Antibody Design Against a Tail Terminator from Maritimibacter

The antibody covers a mostly helical surface on the tail terminator of Maritimibacter. Two helical stretches, one near the start of the chain and one much further along, contribute small nonpolar side chains mixed with polar and acidic ones. The loops that follow them and the edge of a strand complete the site.

The target sequence, which may be one domain of the protein: MTHPRKAYRDAVRTALSAHADLSGVAACRAWALPKNDEELPAFTVVTRDERAEMDTGDNASRNVELAVVLKCAGGDEIEDTLDGYSEAIEAVVIDVLDSWPTELPFYQVTRVLTQVEGGSKKRIGTLEIHFAITRYADEGAQS

The starting antibody, as heavy and light variable domains: VH: QVQLQQSGAELVKPGASVKLSCKASGYTFTHNKMYWVKQRPGQGLEWIGEIDPNTDETNFNEKFKSKATLTVDKSSSTAYMQLSSLTSEDSAVYYCTRGYLSGYWGQGTLVTVSA VL: DIQMTQSPASLSVSVGETVTITCRASENIKDNLAWYQQKQGKSPQLLVYAASYLVDGVPSRFSGSGSGTQYSLKINSLQSEDFGSYYCQHQSSSSMTFGGGTKLEIK

The predicted pose of the binder on its target:
């Protein structure tokens, strides 16, 4: 069995790589994206946090934070470029999660972060989109 | 539970049109594209086209572009496919399926074109 | 448009044998490949997504592998319930393509 976090990461990464609006963006498996401009634009999918909770019944839940991180280089238009990527990424992740082949998880977009760095000649934009993914299991069931 | 409930079998004459339905439940209808797939008796699966229920944008297999029309009704969470100018080559089972991970399929609708 | 070439078209085998079905894409499809099983008279059922990920509940005797343009579905120690048709499928944001299918029959 594949760990649920790995299954989510890999399905999302594969689906993002198939999207026309992301066709020029390299799909990376690394925790951190490349630092040099020649390897941009690029994205990665990470799961950095998981919290286990017991609700008021016999049910346990797992809350997985999944983040898509994208970096690109650009000029004055960089914020509009990042907004376009943000829309595409959100649509893809929602499609994957709402079409999950077994029990559908609950999820929500929890955070969208945009950062732009650099001087007037060259700017580096970073986009992070965070999803909280909730799974439920009965007490005593394997997660 | 995700369910895709398709309309019942159709017996139609050549030259007619037929409108097939696929009613979705158990998920947010606008979050996934709906795909339509043809399977003739004893043959393989053939993609007809897709529709995005949020935008009404469609994409078609070129083979079916003049044969099929795809629409949705968001209020009833129902996708429709109309097949026009029917011939015996259109006799098939037609499936709907949804989402990038097409793990949920309708039960199929048999269309028989007979004189 | 991406072409998917699936082989063999049919295969006659006995229970307990191991089978490999292959699918070749006309270009690199970056693991955007799924495998479906269809039993006679039934809707297709997803077995494998993203080239190598088994849907929960699919028996572990099934496995998907490959990358780039070449992909395979392997079935170890066939069971009687495994007979039927198998299809590979590629999907992009604007199109979907099925392989021609493989009919797996009892010898």
């Amino acid at each position: 069995m594949t760990h649920p976090r790995k299954a989510y990461r890999d399905a999302v990464r594969t689906a993002l790589s198939a999207h026309a609006d992301l066709s020029g963006v390299a799909a990376c498996r690394a925790w951190a994206l490349p630092k040099n401009d020649e390897e941009l634009p690029a994205f990665t999918v990470v799961t950095r946090d998981e919290r286990a909770e017991m609700d008021t019944g016999d049910n346990a839940s797992r809350n997985v934070e999944l983040a898509v991180v994208l970096k690109c280089a650009g000029g004055d238009e960089i914020e509009d470029t990042l907004d376009g990527y943000s829309e595409a990424i959100e649509a893809v992740v929602i499609d994957v999660l709402d079409s999950w082949p077994t029990e559908l998880p609950f999820y929500q977009v929890t955070r969208v972060l945009t950062q732009v760095e650099g001087g007037s000649k060259k700017r580096i934009g970073t986009l992070e989109i965070h999803f909280a993914i909730t799974r439920y299991a009965d007490e005593g069931a394997q997660s | 539970q995700v369910q895709l409930q398709q309309s019942g079998a159709e017996l139609v004459k050549p030259g007619a049109s037929v409108k097939l339905s696929c009613k979705a439940s158990g998920y947010t209808f606008t979050h996934n594209k709906m795909y339509w797939v043809k399977q003739r008796p004893g043959q393989g699966l053939e993609w007809i086209g897709e529709i995005d229920p949020n935008t009404d944008e469609t994409n078609f297999n070129e083979k079916f572009k003049s044969k099929a029309t795809l629409t949705v009704d968001k209020s009833s969470s129902t996708a429709y496919m109309q097949l026009s100018s029917l011939t015996s080559e259109d006799s098939a089972v037609y499936y709907c399926t949804r989402g990038y991970l097409s793990g949920y399929w309708g039960q199929g609708t048999l269309v028989t074109v007979s004189a | 448009d991406i072409q998917m070439t699936q082989s063999p078209a049919s295969l006659s085998v006995s229970v307990g044998e191991t089978v490999t079905i292959t699918c070749r894409a006309s270009e690199n499809i970056k693991d955007n490949l799924a495998w479906y099983q269809q039993k006679q008279g039934k809707s297709p059922q997803l077995l494998v997504y993203a080239a190598s990920y088994l849907v929960d509940g699919v028996p572990s005797r099934f496995s998907g592998s490959g990358s780039g343009t070449q992909y395979s579905l392997k079935i170890n120690s066939l069971q009687s319930e495994d007979f039927g048709s198998y299809y590979c499928q590629h999907q992009s944001s604007s199109s979907m393509t099925f392989g021609g299918g493989t009919k797996l029959e009892i010898k």

All structures and outcomes here are computed by a model that scores predicted interfaces, and none is measured. Numbering runs sequentially along each chain and follows no antibody scheme. Residues marked heavy or light belong to the antibody. Each round makes one replacement in the incumbent, the best design so far.

Round 1. Light leucine 33 to isoleucine scores below the incumbent. Neither side chain keeps a steady contact with the target from this position in CDR-L1, yet across the interface heavy Leu101 loses its contact with target Pro101. Isoleucine branches closer to the backbone than leucine and may alter how the loop sits, but the contacts do not establish the cause. Leucine stays.

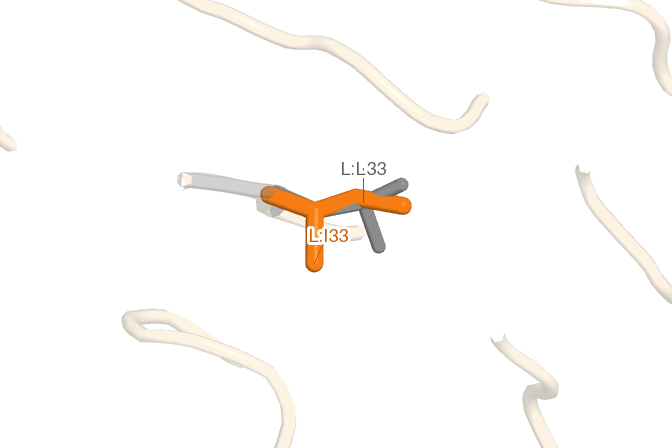
Light leucine 33 to isoleucine, with the old side chain gray and the new one orange; target residues are blue in the close-ups, though none is near enough to appear here. Throughout, dashed lines are the polar contacts of just the one model drawn; only those that persist from model to model count as bonds in the text.

Round 2. With light lysine 30 to tyrosine, the design ranks far lower. The lysine, in CDR-L1, only grazes target Thr14, Ser17 and Ser23, and with tyrosine the model cannot place the antibody reliably. A flexible lysine can bend away toward solvent, whereas a rigid ring may find no room. That is a guess, since there are no dependable new contacts to inspect.

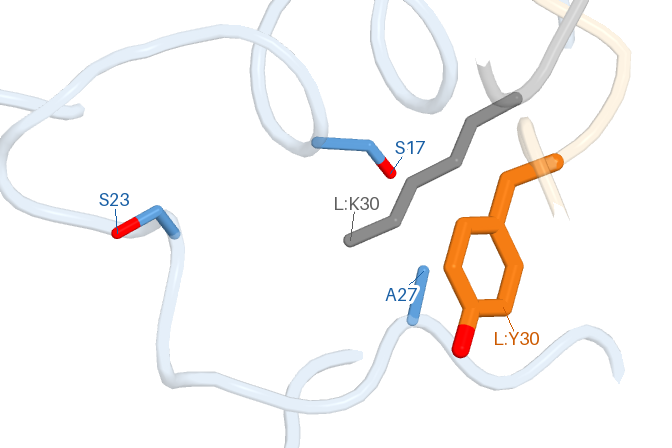
Light lysine 30 to tyrosine, shown with target Ser17, Ser23 and Ala27.

Round 3. Heavy tyrosine 100 to leucine ranks lower than the incumbent. This CDR-H3 tyrosine lies against target Ala15 and Val96, reaching both helices, while its backbone hydrogen-bonds to target Asp95. Leucine keeps that bond, adds a backbone bond to target Ser99 and rests against Asp95, but gives up Ala15 and Val96. Light Asn32 also loses its hydrogen bond to the backbone of target Thr14. The shorter side chain seems unable to span the site.

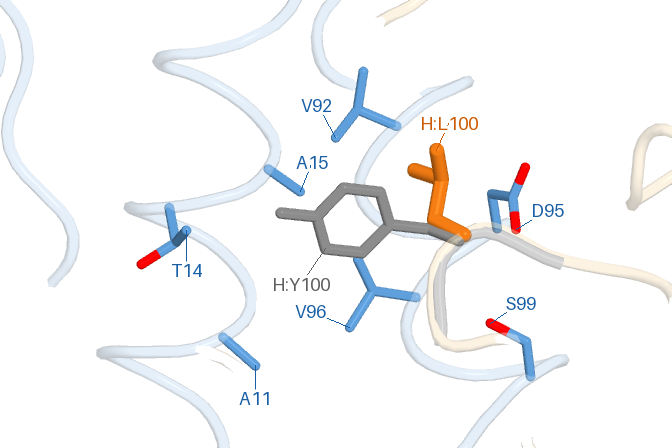
Heavy tyrosine 100 to leucine, among target Ala11, Thr14, Ala15, Val92, Asp95, Val96 and Ser99.

Round 4. Heavy tyrosine 100 to phenylalanine also scores below the incumbent. The ring still meets target Ala15, and the backbone bonds to target Asp95 and Ser99. The Val96 contact is gone, however, as is the bond from light Asn32 to target Thr14. Only a hydroxyl has been removed, which suggests that this group helps seat the ring and, indirectly, the neighboring light chain.

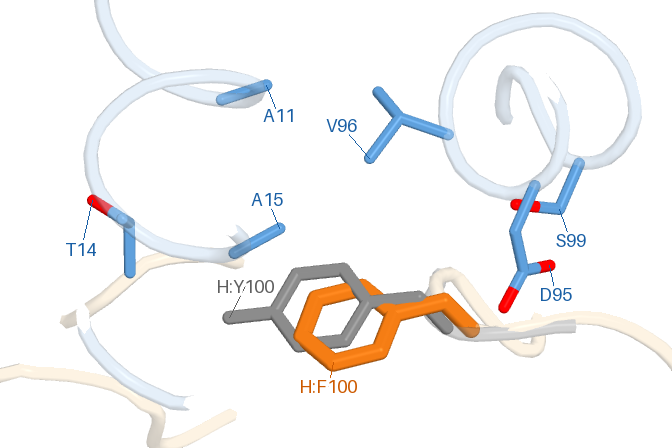
Heavy tyrosine 100 to phenylalanine, with target Ala11, Thr14, Ala15, Asp95, Val96 and Ser99.

Round 5. Replacing heavy tyrosine 104 with leucine puts the design far below the incumbent. From the end of CDR-H3, the tyrosine hydrogen-bonds to the backbone of target Thr102, in the loop after the second helical stretch. The leucine variant has no trustworthy predicted arrangement. Leucine is shorter and has no polar tip, so it probably cannot hold this loop, although the ring and the hydroxyl are lost together and their roles cannot be separated.

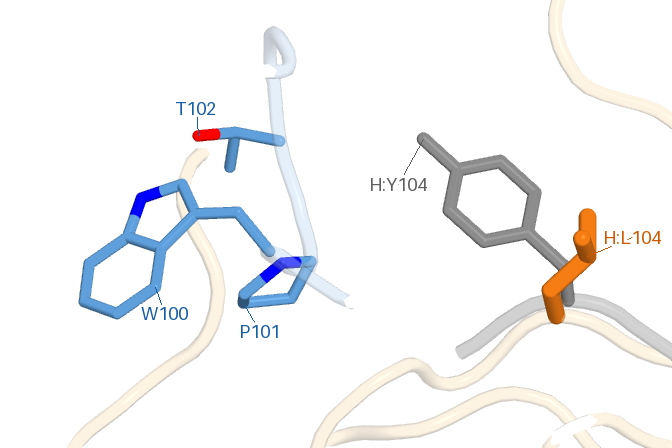
Heavy tyrosine 104 to leucine, beside target Trp100, Pro101 and Thr102.

Round 6. Heavy tyrosine 100 to lysine ranks far lower. The model no longer settles on a binding mode, so nothing dependable replaces the tyrosine's contacts with target Ala15, Val96 and Asp95. The nearby aspartate might seem to invite a positive charge, but the tyrosine bonds to it through the backbone, while the side chain faces nonpolar groups. Burying a charge there is likely to be costly. Tyrosine stays.

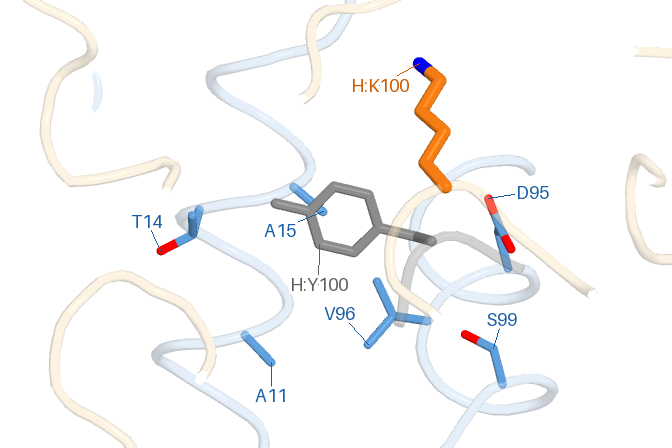
Heavy tyrosine 100 to lysine, laid onto the earlier design's pose, with target Ala11, Thr14, Ala15, Asp95, Val96 and Ser99.

Round 7. Heavy serine 102 to threonine scores above the incumbent. Neither residue touches the target consistently, so the contacts do not explain the gain. Threonine keeps the hydroxyl and adds a methyl group, which could steady CDR-H3 right beside heavy Tyr100 and Leu101. This design becomes the incumbent, and heavy Thr102 is carried forward.

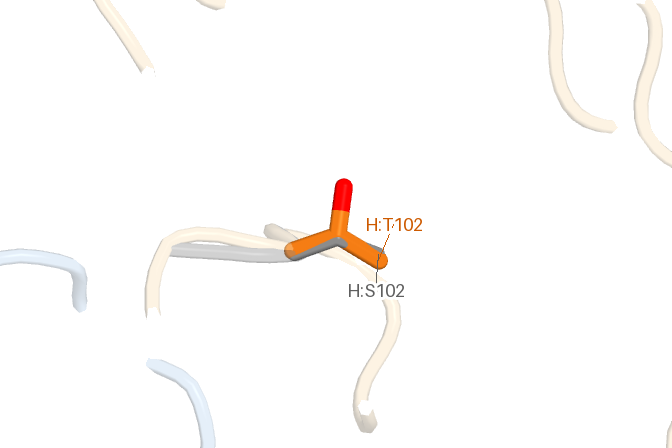
Heavy serine 102 to threonine, with no target residue close enough to draw.

Round 8. Light serine 92 to aspartate ranks about level with the incumbent. The CDR-L3 serine just brushes target Ala18, and aspartate makes fuller contact with it. An alanine side chain offers a carboxylate neither a charge nor a hydrogen bond, which may be why the added contact brings no predicted benefit. Serine is retained.

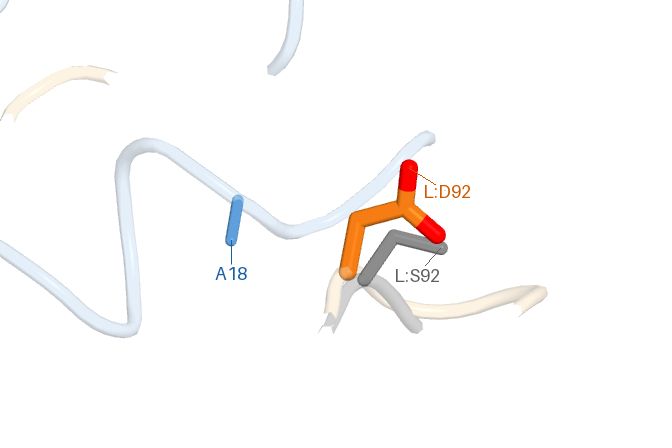
Light serine 92 to aspartate, next to target Ala18.

Round 9. Heavy asparagine 32 to valine leaves the ranking essentially unchanged. In CDR-H1, the asparagine hydrogen-bonds to both the side chain and the backbone of target Asp95 and lies against target Asp98. Valine forms no such bonds but fits against both aspartates. A compact shape may therefore matter as much as polarity here, perhaps because the hydrogen bonds only repay the cost of taking asparagine out of water. The incumbent keeps asparagine.

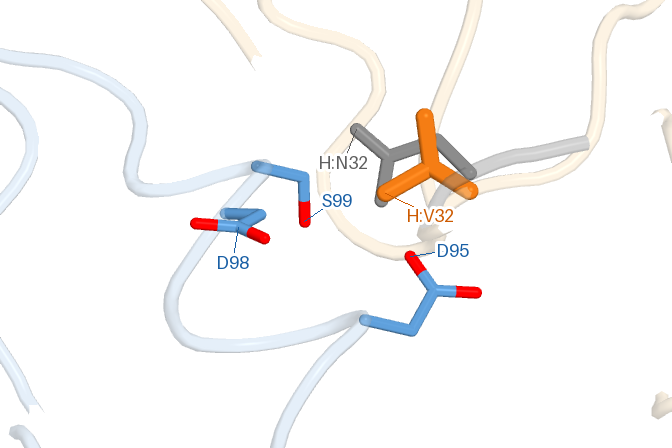
Heavy asparagine 32 to valine, facing target Asp95, Asp98 and Ser99.

Round 10. The design with light asparagine 32 to methionine scores far below the incumbent. This CDR-L1 asparagine touches target Thr14 and Ala18 and hydrogen-bonds to Ser17 and to the backbone of Thr14. With methionine, the placement of the antibody becomes uncertain. A longer, nonpolar side chain cannot reproduce those bonds and may also crowd the helix.

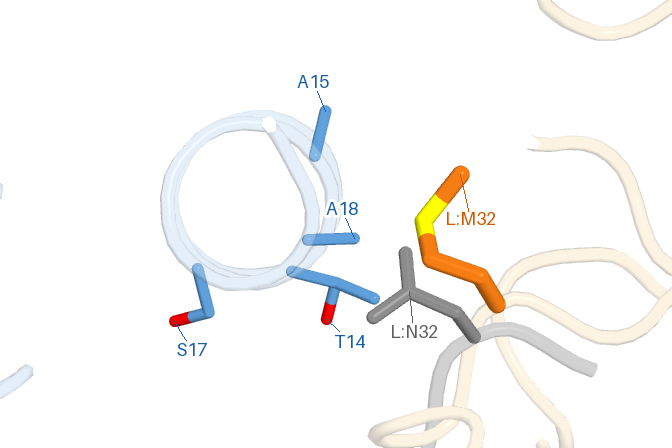
Light asparagine 32 to methionine, against target Thr14, Ala15, Ser17 and Ala18.

Round 11. Heavy glycine 99 to alanine ranks far lower. The glycine, in CDR-H3, makes only glancing contact with target Asp95 and Ser99, and the alanine variant yields no reliable complex. There may be no space for even a methyl group, or the loop may need a backbone shape that glycine adopts more easily. Either could displace heavy Tyr100 and Leu101, whose backbones bond to the target.

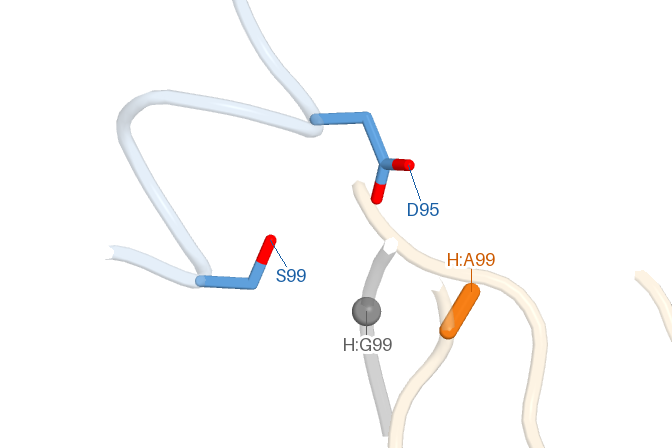
Heavy glycine 99 to alanine, near target Asp95 and Ser99.

Round 12. Heavy asparagine 32 to arginine falls far below the incumbent. Asparagine sits against target Asp95 and Asp98, where arginine could in principle form salt bridges, but the model finds no convincing way to dock this variant. Since valine is tolerated, losing the asparagine's hydrogen bonds is unlikely to be the whole cause. More plausibly, arginine is too large for the space.

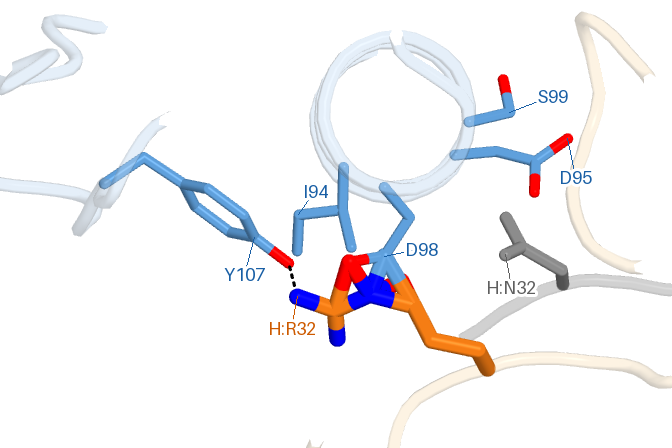
Heavy asparagine 32 to arginine, with target Ile94, Asp95, Asp98, Ser99 and Tyr107.

Round 13. Light tyrosine 53 to phenylalanine scores below the incumbent. The CDR-L2 tyrosine rests against target Thr2, Ala7 and Asp10 and hydrogen-bonds to Lys6 and Asp10. Phenylalanine still touches Thr2 and Asp10 but loses Ala7 and the hydrogen bonds. Leaving a nonpolar ring against the aspartate, with no donor to satisfy it, is a likely penalty.

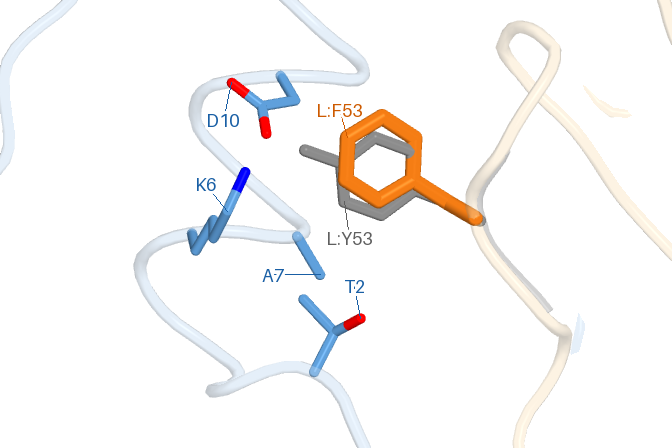
Light tyrosine 53 to phenylalanine, alongside target Thr2, Lys6, Ala7 and Asp10.

Round 14. Light tyrosine 53 to asparagine ranks higher than the incumbent. Asparagine gives up target Thr2, Lys6 and Ala7 but still touches and hydrogen-bonds to Asp10. Elsewhere, heavy Tyr100 gains a hydrogen bond to target Thr14, light Leu46 meets target Pro101, and light Ala50 meets Asp10. Taken with round 13, this suggests that the bond to Asp10 matters more than the ring, and that a smaller donor lets the antibody settle more closely. The new incumbent carries light Asn53 along with heavy Thr102.

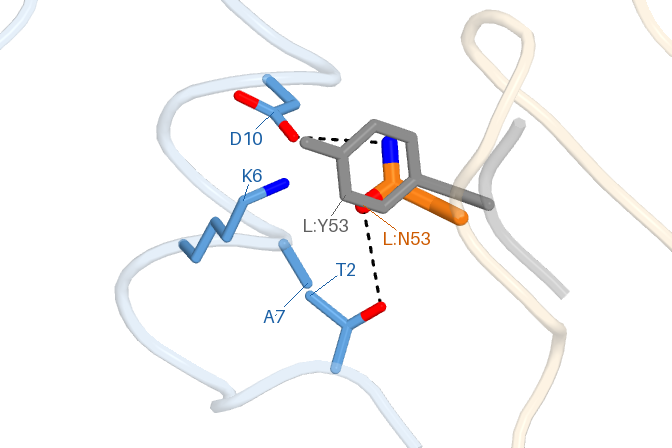
Light tyrosine 53 to asparagine, alongside target Thr2, Lys6, Ala7 and Asp10.

Round 15. Light valine 55 to methionine ranks lower. Both side chains lie against target Pro101 from CDR-L2. With methionine, light Asp56 gains a contact with target Thr102, while light Tyr49 loses one with target Trp100. The longer side chain may shift the nonpolar cluster around the proline, trading a useful contact for a less useful one. Valine stays.

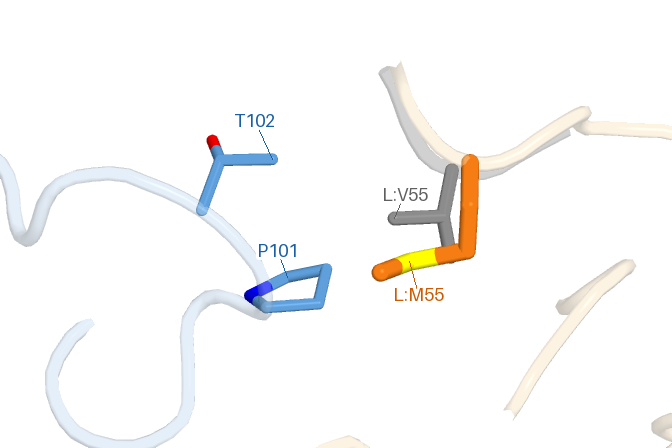
Light valine 55 to methionine, beside target Pro101 and Thr102.

The best design overall is the one from round 14, which combines heavy serine 102 to threonine with light tyrosine 53 to asparagine. It scores far above the starting antibody, and the model is confident in its predicted interface.

Its sequence: VH: QVQLQQSGAELVKPGASVKLSCKASGYTFTHNKMYWVKQRPGQGLEWIGEIDPNTDETNFNEKFKSKATLTVDKSSSTAYMQLSSLTSEDSAVYYCTRGYLTGYWGQGTLVTVSA VL: DIQMTQSPASLSVSVGETVTITCRASENIKDNLAWYQQKQGKSPQLLVYAASNLVDGVPSRFSGSGSGTQYSLKINSLQSEDFGSYYCQHQSSSSMTFGGGTKLEIK

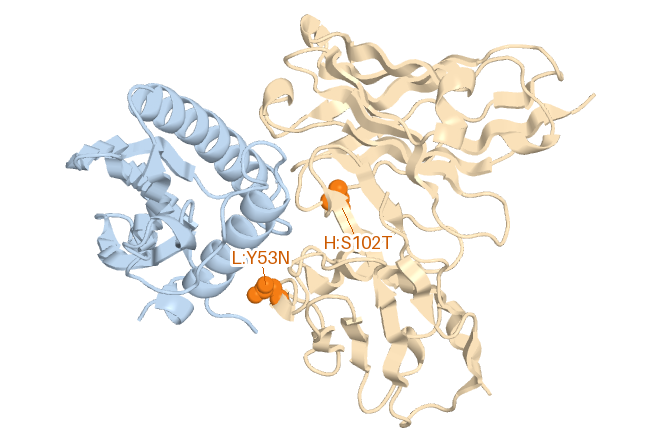
The whole final complex, with the target pale blue, the antibody pale orange and the side chains that differ from the start as orange spheres.

What does this target want from a binder? Between the helices, the predictions favor tyrosine at heavy 100, with its ring against target Ala15 and Val96, a hydrogen bond to Thr14, and backbone bonds to Asp95 and Ser99. They favor glycine just before it, and threonine over serine at heavy 102. Along the first helix, they favor short polar side chains: asparagine at light 53 for target Asp10 and at light 32 for target Thr14. Opposite target Asp95, heavy 32 does best with a compact residue, either asparagine or valine.

Around target Pro101, the modelled interface is largely nonpolar, built from heavy Leu101 and Tyr104 and light Leu46, Tyr49 and Val55, with heavy Tyr104 also bonding to the backbone of target Thr102. Other contacts in the final model go untested: heavy His31 and Arg98 with target Asp98, light Ser93 with target Ala18 through Ala20, and a salt bridge from light Asp31 to target Arg29.

The predictions argue against added bulk or length at heavy 32 and 99 and at light 30, 32 and 55, and against isoleucine at light 33. They also disfavor giving up the tyrosines at heavy 100 and 104, leaving target Asp10 without a hydrogen-bond donor, and adding a long, positive side chain merely because an aspartate is nearby.